Researcher: The target is an ANTAR domain-containing protein from Micromonosporaceae.

Target sequence: MQTALRSRVLIEQAKGVLAERLKLDMAEAFTLLRGDARNHNRRLSDLAQAIVDGTEQIPPATVANPPR

Starting nanobody, numbered sequentially like the target: QVQLVESGGGLVQPGGSLRLSCVDSRSIISTSIPNWYRQAPGKERELVAALTTGGNARYADSVKGRFTISRDNAKNTVYLQMRDLKPEDTAVYYCNLLSLSGGPSGPWGQGTQVTVSS

Structure prediction before any mutation:
Amino acid sequence: MQTALRSRVLIEQAKGVLAERLKLDMAEAFTLLRGDARNHNRRLSDLAQAIVDGTEQIPPATVANPPR
Amino acid sequence: QVQLVESGGGLVQPGGSLRLSCVDSRSIISTSIPNWYRQAPGKERELVAALTTGGNARYADSVKGRFTISRDNAKNTVYLQMRDLKPEDTAVYYCNLLSLSGGPSGPWGQGTQVTVSS
């Protein structure tokens, strides 16, 4: 029961991080988050947790080179 | 990372125009942030333009006002319209999709060569 609520909180927090760092609105941030999770076959909540924890590095919107 | 194929480059005089295309075989452009990069000889690859999931475009200062990024979701294609081209724009141009998951960036395509010379 609390697991579903915690997952929703993590997803909202991850959207906030993406919106701030990439200068997206919340709808854009959610579209990106969900699309990236689907494209990499990851659970949305796991990706959200990794973004909130800082385990995933979010590239800046103006990155001159691809990641790594 | 999805297969993206660049085309539309060529030789053009200063002040000229070209439109580059980037075709996405998996139809994920609408839920991603497509980017255009370029790499000139002896320089690092640099971000030129990006198009957000909501359709907002962003540009490097060096191309702002001259380049326009767009997409056509029905054709699974991202465009870079380049106008008022300068010799400094000479480079190989690449497209890619922004990735959050820190996995491999995926293979870069061969790119498309743009050469601006008098």

Every structure and binding effect here comes from computation rather than experiment.

The first design makes Ser101→Thr in the binder's CDR3. The serine hydrogen-bonds to target Asp36 and rests against His40. What happens?

Modeller: The edit is predicted to strengthen binding, so this becomes the running best. Threonine keeps those contacts and also bonds to and packs against target Arg42. Its extra methyl group may help position the hydroxyl.

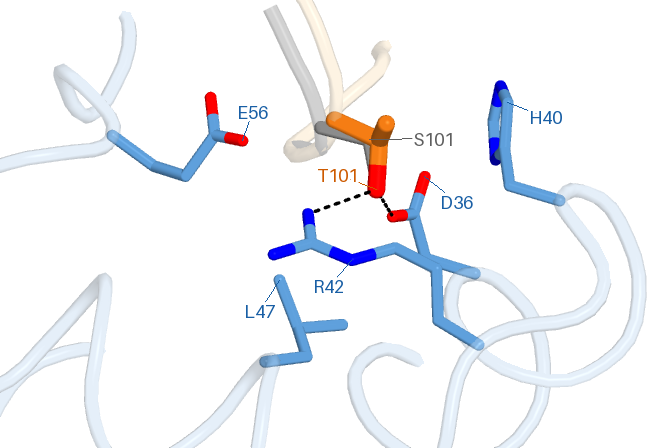
Ser101→Thr near target Asp36, His40 and Arg42, with the old side chain gray, the new one orange and the target blue. Throughout, dashed lines are the polar contacts of just the one model drawn; the description keeps to bonds found in a majority of the models.

Researcher: What about Ser99→Asn, Leu100→Met and Gly102→Ser? On the target, Ser99 grazes Asp36, Leu100 nestles among Leu18, Leu32, Leu33 and Leu47, and Gly102's backbone bonds to Glu56.

Modeller: This is expected to be a much weaker binder than the running best. No reliable pose emerges, so the cause is unclear.

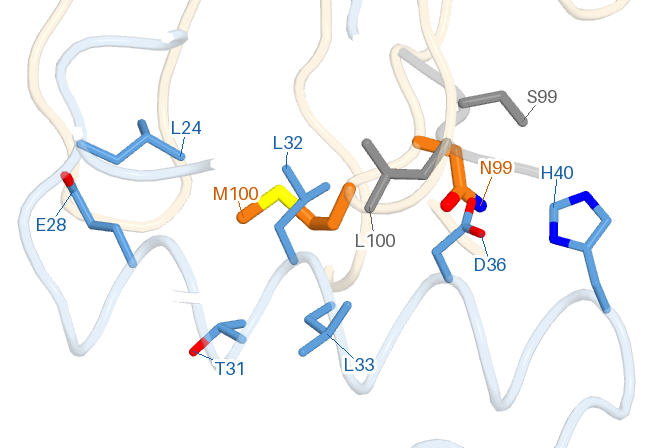
Leu100→Met and Ser99→Asn, overlaid on the earlier pose, near target Leu32, Leu33 and Asp36.

Researcher: Next come Thr53→Pro and Tyr59→Leu in CDR2, with Pro104→Gly in CDR3. Thr53 bonds to the target's Glu28 backbone and touches its Thr31 and Leu32. Tyr59 brushes target Val63, and Pro104 lies against target Pro59.

Modeller: Together they are predicted to stabilize the complex, and all are carried forward. Pro53 trades the hydrogen bond for packing on target Glu28 and Thr31, while Leu59 and Gly104 make little contact. Binder Asp61 gains a bond to target Asn65. Proline may stiffen CDR2, but no edit is isolated.

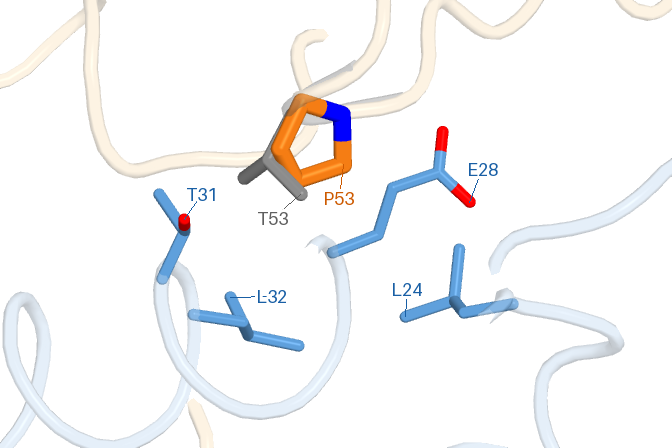
Thr53→Pro beside target Glu28, Thr31 and Leu32.

Researcher: And Ser30→Gly, Pro53→Gln and Leu98→Ala? Ser30, in CDR1, skims target Thr31, where Pro53 also packs. Leu98 contacts target Leu22, Leu32, Pro59 and Ala61.

Modeller: The design underperforms badly in silico, with no dependable pose. Alanine could leave a hydrophobic gap, though the other edits may matter too.

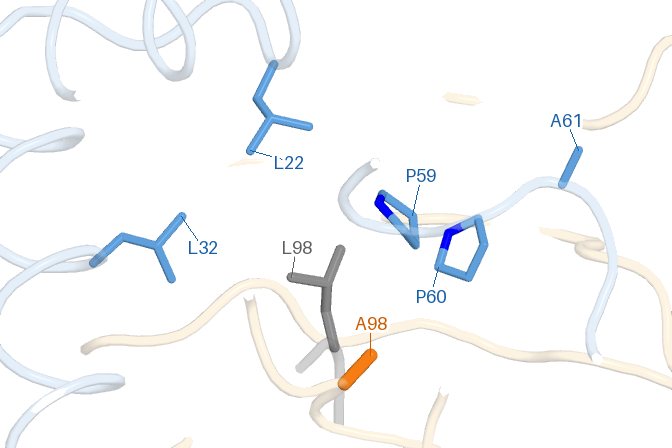
Leu98→Ala near target Leu22, Leu32 and Pro59.

Researcher: How do Gly54→Tyr, Asn56→Leu and Gly103→Ala fare? Gly54's backbone and Asn56 bond to target Glu28, while Gly103 only grazes the target's loop around Gln57.

Modeller: They are predicted to weaken binding sharply, and the pose is uncertain. Leucine cannot replace asparagine's hydrogen bond, and tyrosine may crowd the turn.

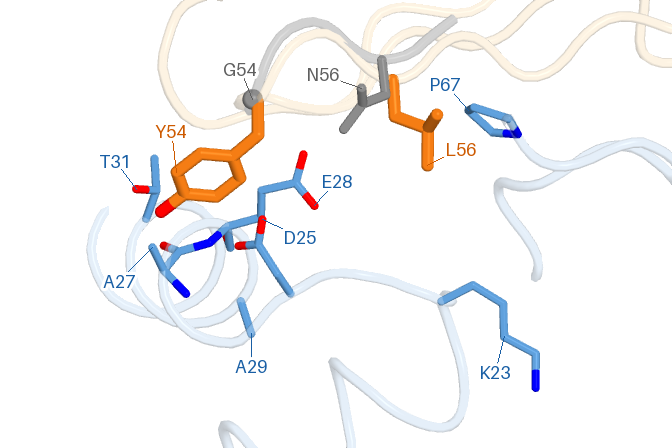
Gly54→Tyr and Asn56→Leu, overlaid on the earlier pose, around target Glu28.

Researcher: Take Thr52→Asn, Leu59→Tyr and Gly104→Thr. Thr52 packs against target Leu24 and bonds to Glu28; the other two hardly reach the target.

Modeller: This is expected to be a weaker binder. Asn52 still meets Leu24 but misses Glu28, and binder Arg58 loses its bond to the target's Lys23 backbone. Threonine's hydroxyl may be better placed than an amide.

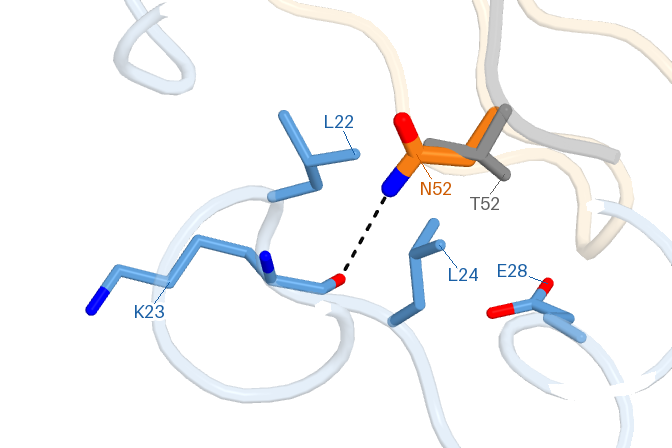
Thr52→Asn near target Lys23, Leu24 and Glu28.

Researcher: What of Thr31→Tyr, Pro53→Arg and Leu98→Trp? Binder Thr31 touches the target's own Thr31 and Gly35, Pro53 meets target Glu28, and Leu98 sits by target Leu22 and Pro59.

Modeller: The set is predicted to diminish binding greatly. Each replacement is bulkier, so crowding is plausible, but there is no trustworthy pose to confirm it.

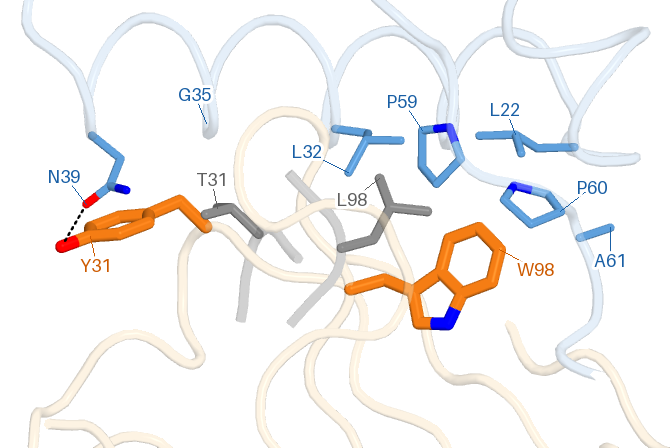
Leu98→Trp and Thr31→Tyr near target Leu22, Leu32, Gly35 and Pro59.

Researcher: And Thr31→Ala alone, at that contact with target Thr31 and Gly35?

Modeller: Predicted binding is essentially unchanged, and the running best stays. Alanine only brushes those residues, suggesting that the threonine contributes little.

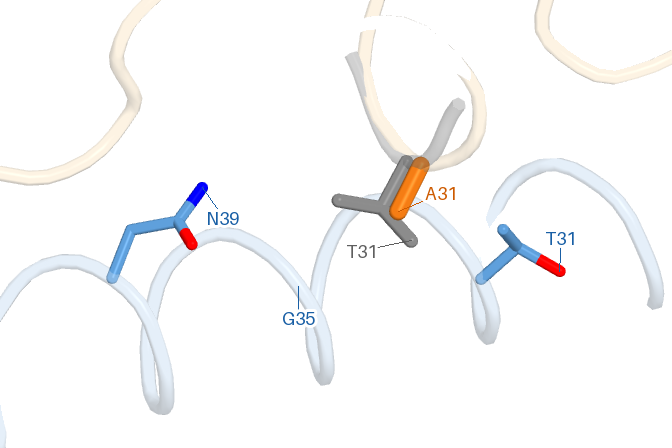
Thr31→Ala beside target Thr31 and Gly35.

Researcher: Now Leu100→Tyr. The leucine packs among target Leu18, Leu32 and Leu33, and its backbone bonds to Asp36.

Modeller: That edit alone is predicted to destabilize the complex severely. No convincing pose remains, perhaps because a large ring with a polar tip fits this aliphatic pocket poorly.

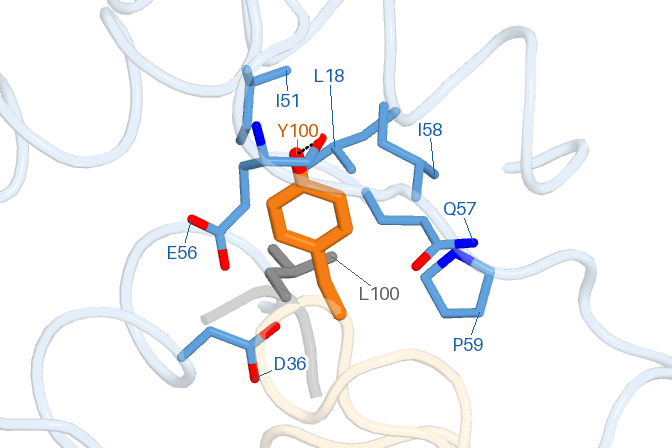
Leu100→Tyr near target Leu18, Asp36 and Ile51.

Researcher: What about Ser30→Arg, Gly54→Ala and Leu98→Ser? Ser30 skims target Thr31, Gly54 bonds to target Glu28, and Leu98 covers the patch around target Leu22.

Modeller: A much weaker binder is expected, with no settled pose. Serine seems ill suited to that greasy patch, but blame cannot be assigned among the edits.

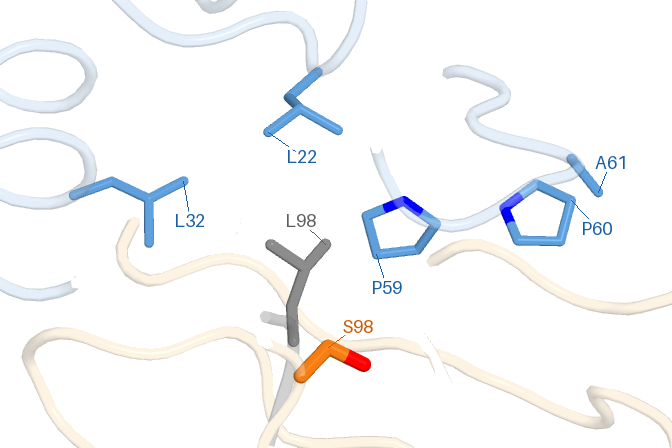
Leu98→Ser near target Leu22, Leu32 and Pro59.

Researcher: Consider Ile28→Pro, Leu100→Met and Thr101→Ser. On the target, Ile28 rests on Asn39, Leu100 fills the leucine pocket, and Thr101 bonds to Asp36 and Arg42.

Modeller: It underperforms heavily in silico. Pro28 only grazes Asn39, Met100 loses target Leu33, and Ser101 keeps its bonds but stops packing on Arg42. Binder Gly102 also releases target Glu56. Several small losses probably add up.

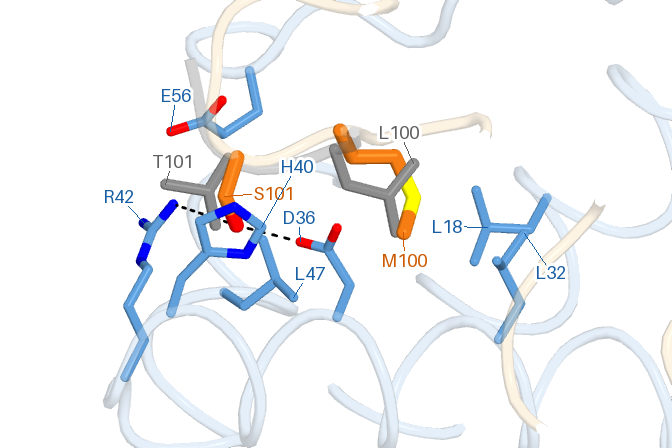
Leu100→Met and Thr101→Ser near target Leu18, Leu32, Asp36 and Arg42.

Researcher: And Asn35→Pro in CDR1, where asparagine just brushes target Ala61?

Modeller: Binding is predicted to weaken. Proline makes no lasting contact, and binder Leu98 loses Ala61. The effect may be indirect, since proline removes a backbone hydrogen-bond donor.

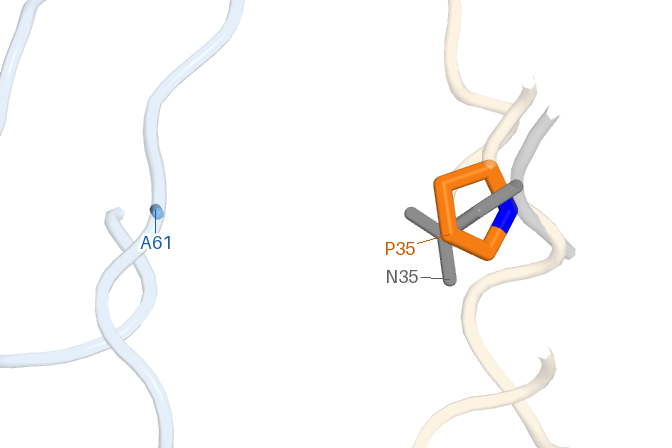
Asn35→Pro near target Ala61.

Researcher: Next are Ser32→Tyr, Pro34→Thr and Gly102→Arg. Ser32 lightly touches target Leu32 and Asn39, Pro34 has no stable contact, and Gly102's backbone bonds to target Glu56.

Modeller: These are predicted to boost binding, giving a new running best. Tyr32 packs on target Leu32 and Asp36 and hydrogen-bonds to Asp36 and Asn39. Thr34 stays off the interface, and Arg102 retains the backbone bond. Tyrosine's ring and hydroxyl are the likeliest contributors, though the edits came together.

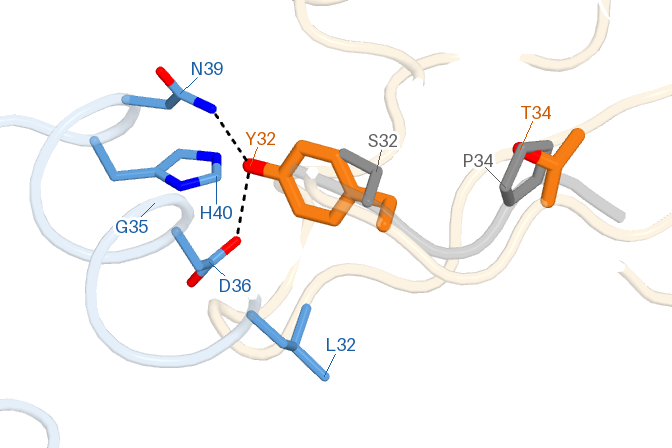
Ser32→Tyr and Pro34→Thr with target Leu32, Asp36 and Asn39.

Researcher: How about Ile33→Asn, Pro53→Ser and Leu59→Asn? Ile33 packs on target Leu22 and Leu24, Pro53 on target Thr31, and Leu59 has no regular partner.

Modeller: They are predicted to destabilize the complex substantially. Asn33 leaves both leucines, Ser53 hardly meets Thr31, and binder Tyr32 loses its bond to target Asp36. Polar replacements probably sacrifice useful hydrophobic packing.

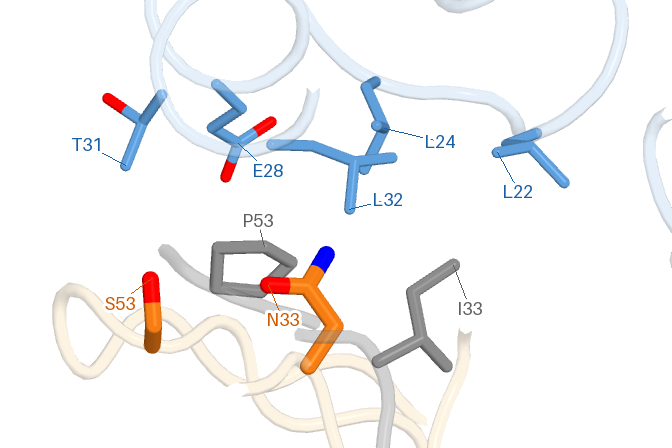
Ile33→Asn and Pro53→Ser near target Leu22, Leu24 and Thr31.

Researcher: And Tyr32→His, Ile33→Leu and Thr101→Met? Tyr32 bonds to target Asp36 and Asn39, Ile33 covers target Leu22 and Leu24, and Thr101 bonds to Asp36 and Arg42.

Modeller: This is expected to be a far weaker binder. His32 keeps Asp36 but not Asn39, and Leu33 slips off the leucine pair, hinting that shape matters as well as hydrophobicity. Met101 packs against the target but forms no hydrogen bonds.

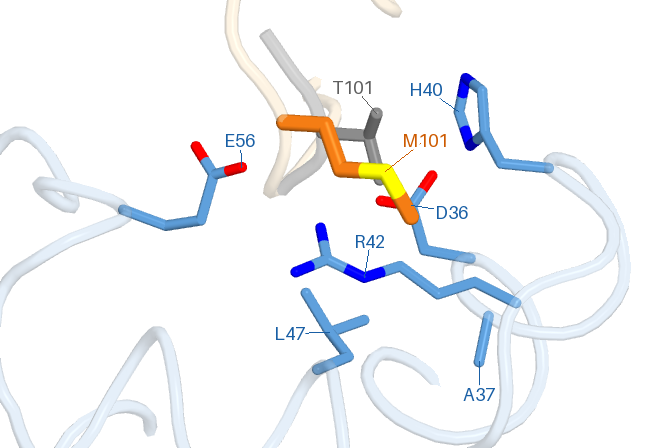
Thr101→Met near target Asp36, His40 and Arg42.

Researcher: What follows from Thr31→Pro, Tyr32→Phe and Thr101→Asp? Binder Thr31 touches target Gly35, while Tyr32 and Thr101 both bond to target Asp36.

Modeller: The combination is predicted to diminish binding steeply. Pro31 contacts target Thr31 instead, and Phe32 packs but lacks the bonding hydroxyl. Asp101 loses threonine's bonds and sits near target Glu56, where like charges may repel.

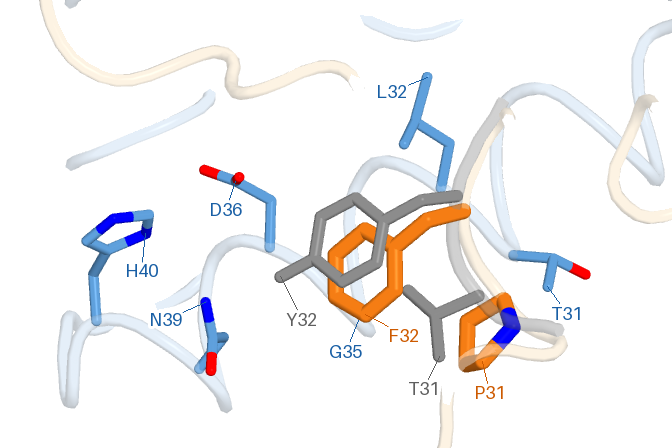
Tyr32→Phe and Thr31→Pro near target Thr31, Gly35, Asp36 and Asn39.

Researcher: Take Arg26→Gln, Pro53→Ile and Leu59→Tyr. Of these, only Pro53 has a steady partner, target Thr31.

Modeller: The design underperforms by a wide margin in silico. Ile53 adds packing on target Glu28 and Leu32, yet binder Asn56 loses its bond to Glu28. The contacts don't fully explain so large a drop.

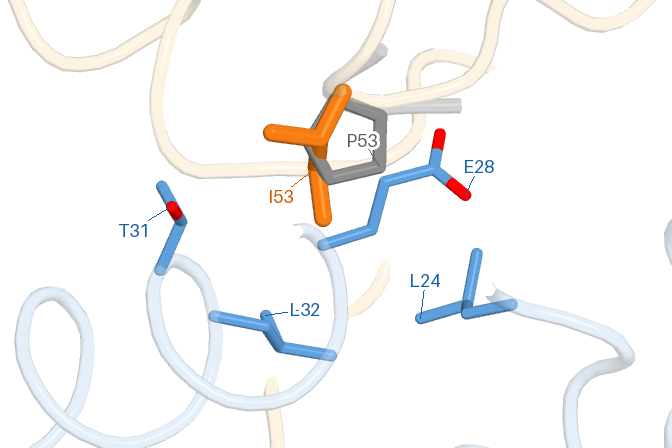
Pro53→Ile beside target Glu28, Thr31 and Leu32.

Researcher: What about Thr31→Asp, Arg58→Tyr and Thr101→Asp? Binder Thr31 meets target Gly35, Arg58 bonds to the target's backbone at Leu22 and Lys23, and Thr101 to target Asp36 and Arg42.

Modeller: Binding is predicted to weaken greatly. Asp31 and Asp101 form salt bridges with target Arg38 and Arg42, respectively. However, Tyr58 loses arginine's bonds, and positions 100 and 101 lose theirs to Asp36. Those losses apparently outweigh the new charge pairs.

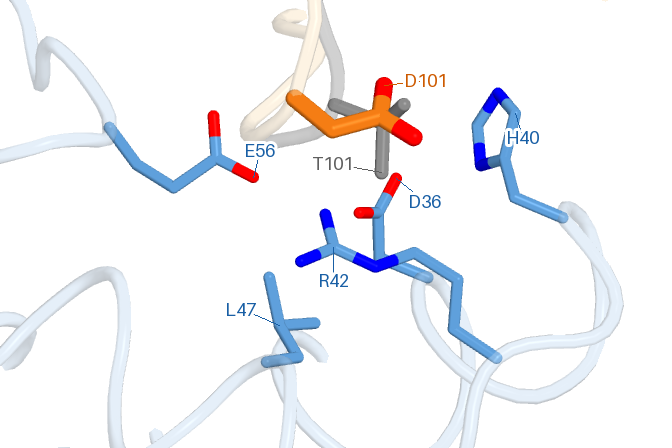
Thr101→Asp near target Asp36, Arg42 and Glu56.

Researcher: And Ile28→Val, Thr52→Val and Leu100→Ile? On the target, Ile28 touches Asn39, Thr52 meets Leu24 and bonds to Glu28, and Leu100 fills the leucine pocket.

Modeller: A much weaker binder is expected. Val28 keeps its contact, but Val52 cannot bond to Glu28. Ile100 exchanges target Leu33 and Leu47 for Ile51, and binder Tyr32 comes away from target Leu32 and Asp36. The missing hydroxyl and altered branching may both contribute.

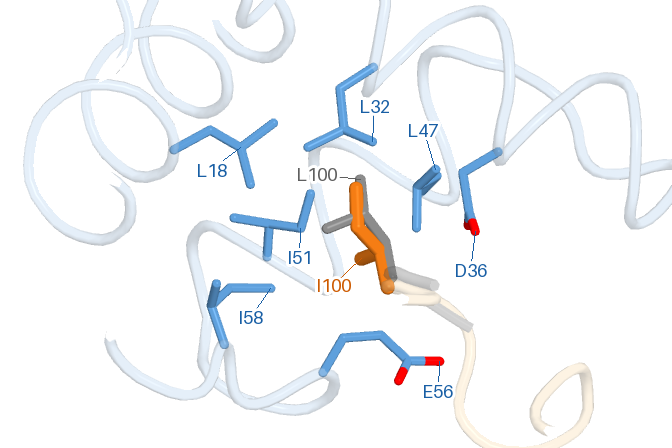
Leu100→Ile near target Leu18, Leu32, Leu47 and Ile51.

Researcher: Which design is best overall?

Modeller: The one carrying Ser32→Tyr, Pro34→Thr, Thr53→Pro, Tyr59→Leu, Ser101→Thr, Gly102→Arg and Pro104→Gly. It is predicted to bind far more strongly than the start, with moderate confidence in its interface.

Its sequence is: QVQLVESGGGLVQPGGSLRLSCVDSRSIISTYITNWYRQAPGKERELVAALTPGGNARLADSVKGRFTISRDNAKNTVYLQMRDLKPEDTAVYYCNLLSLTRGGSGPWGQGTQVTVSS

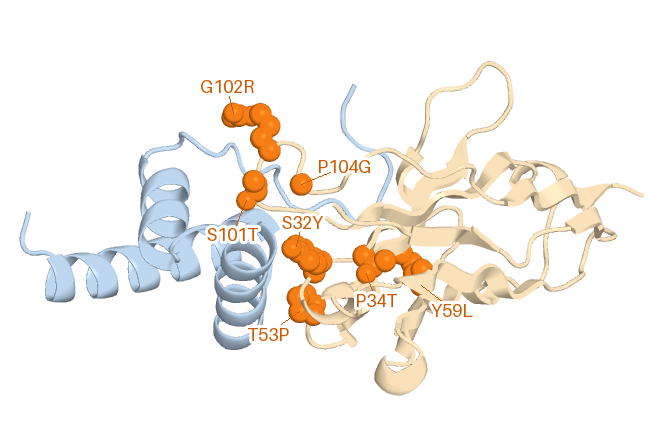
The final complex, with the target pale blue, the binder pale orange and the changed side chains as orange spheres.

Researcher: What does this target want from a binder?

Modeller: The predictions favor close-fitting aliphatic side chains on its hydrophobic surface: binder Leu100 in the pocket around target Leu18, Leu32 and Leu33, with binder Ile33 and Leu98 against target Leu22.

Around that core, they favor hydrogen-bond donors. Binder Thr101 and Tyr32 engage target Asp36, also reaching Arg42 and Asn39, respectively. Binder Thr52, Gly54 and Asn56 engage target Glu28, and Arg58 holds the target's backbone at Leu22 and Lys23.

They disfavor tyrosine at binder position 100 and proline at 35. Less certainly, because those edits came in groups, they argue against aspartate at 101, resizing Leu98, making position 33 polar and removing the hydroxyls at 32 and 52.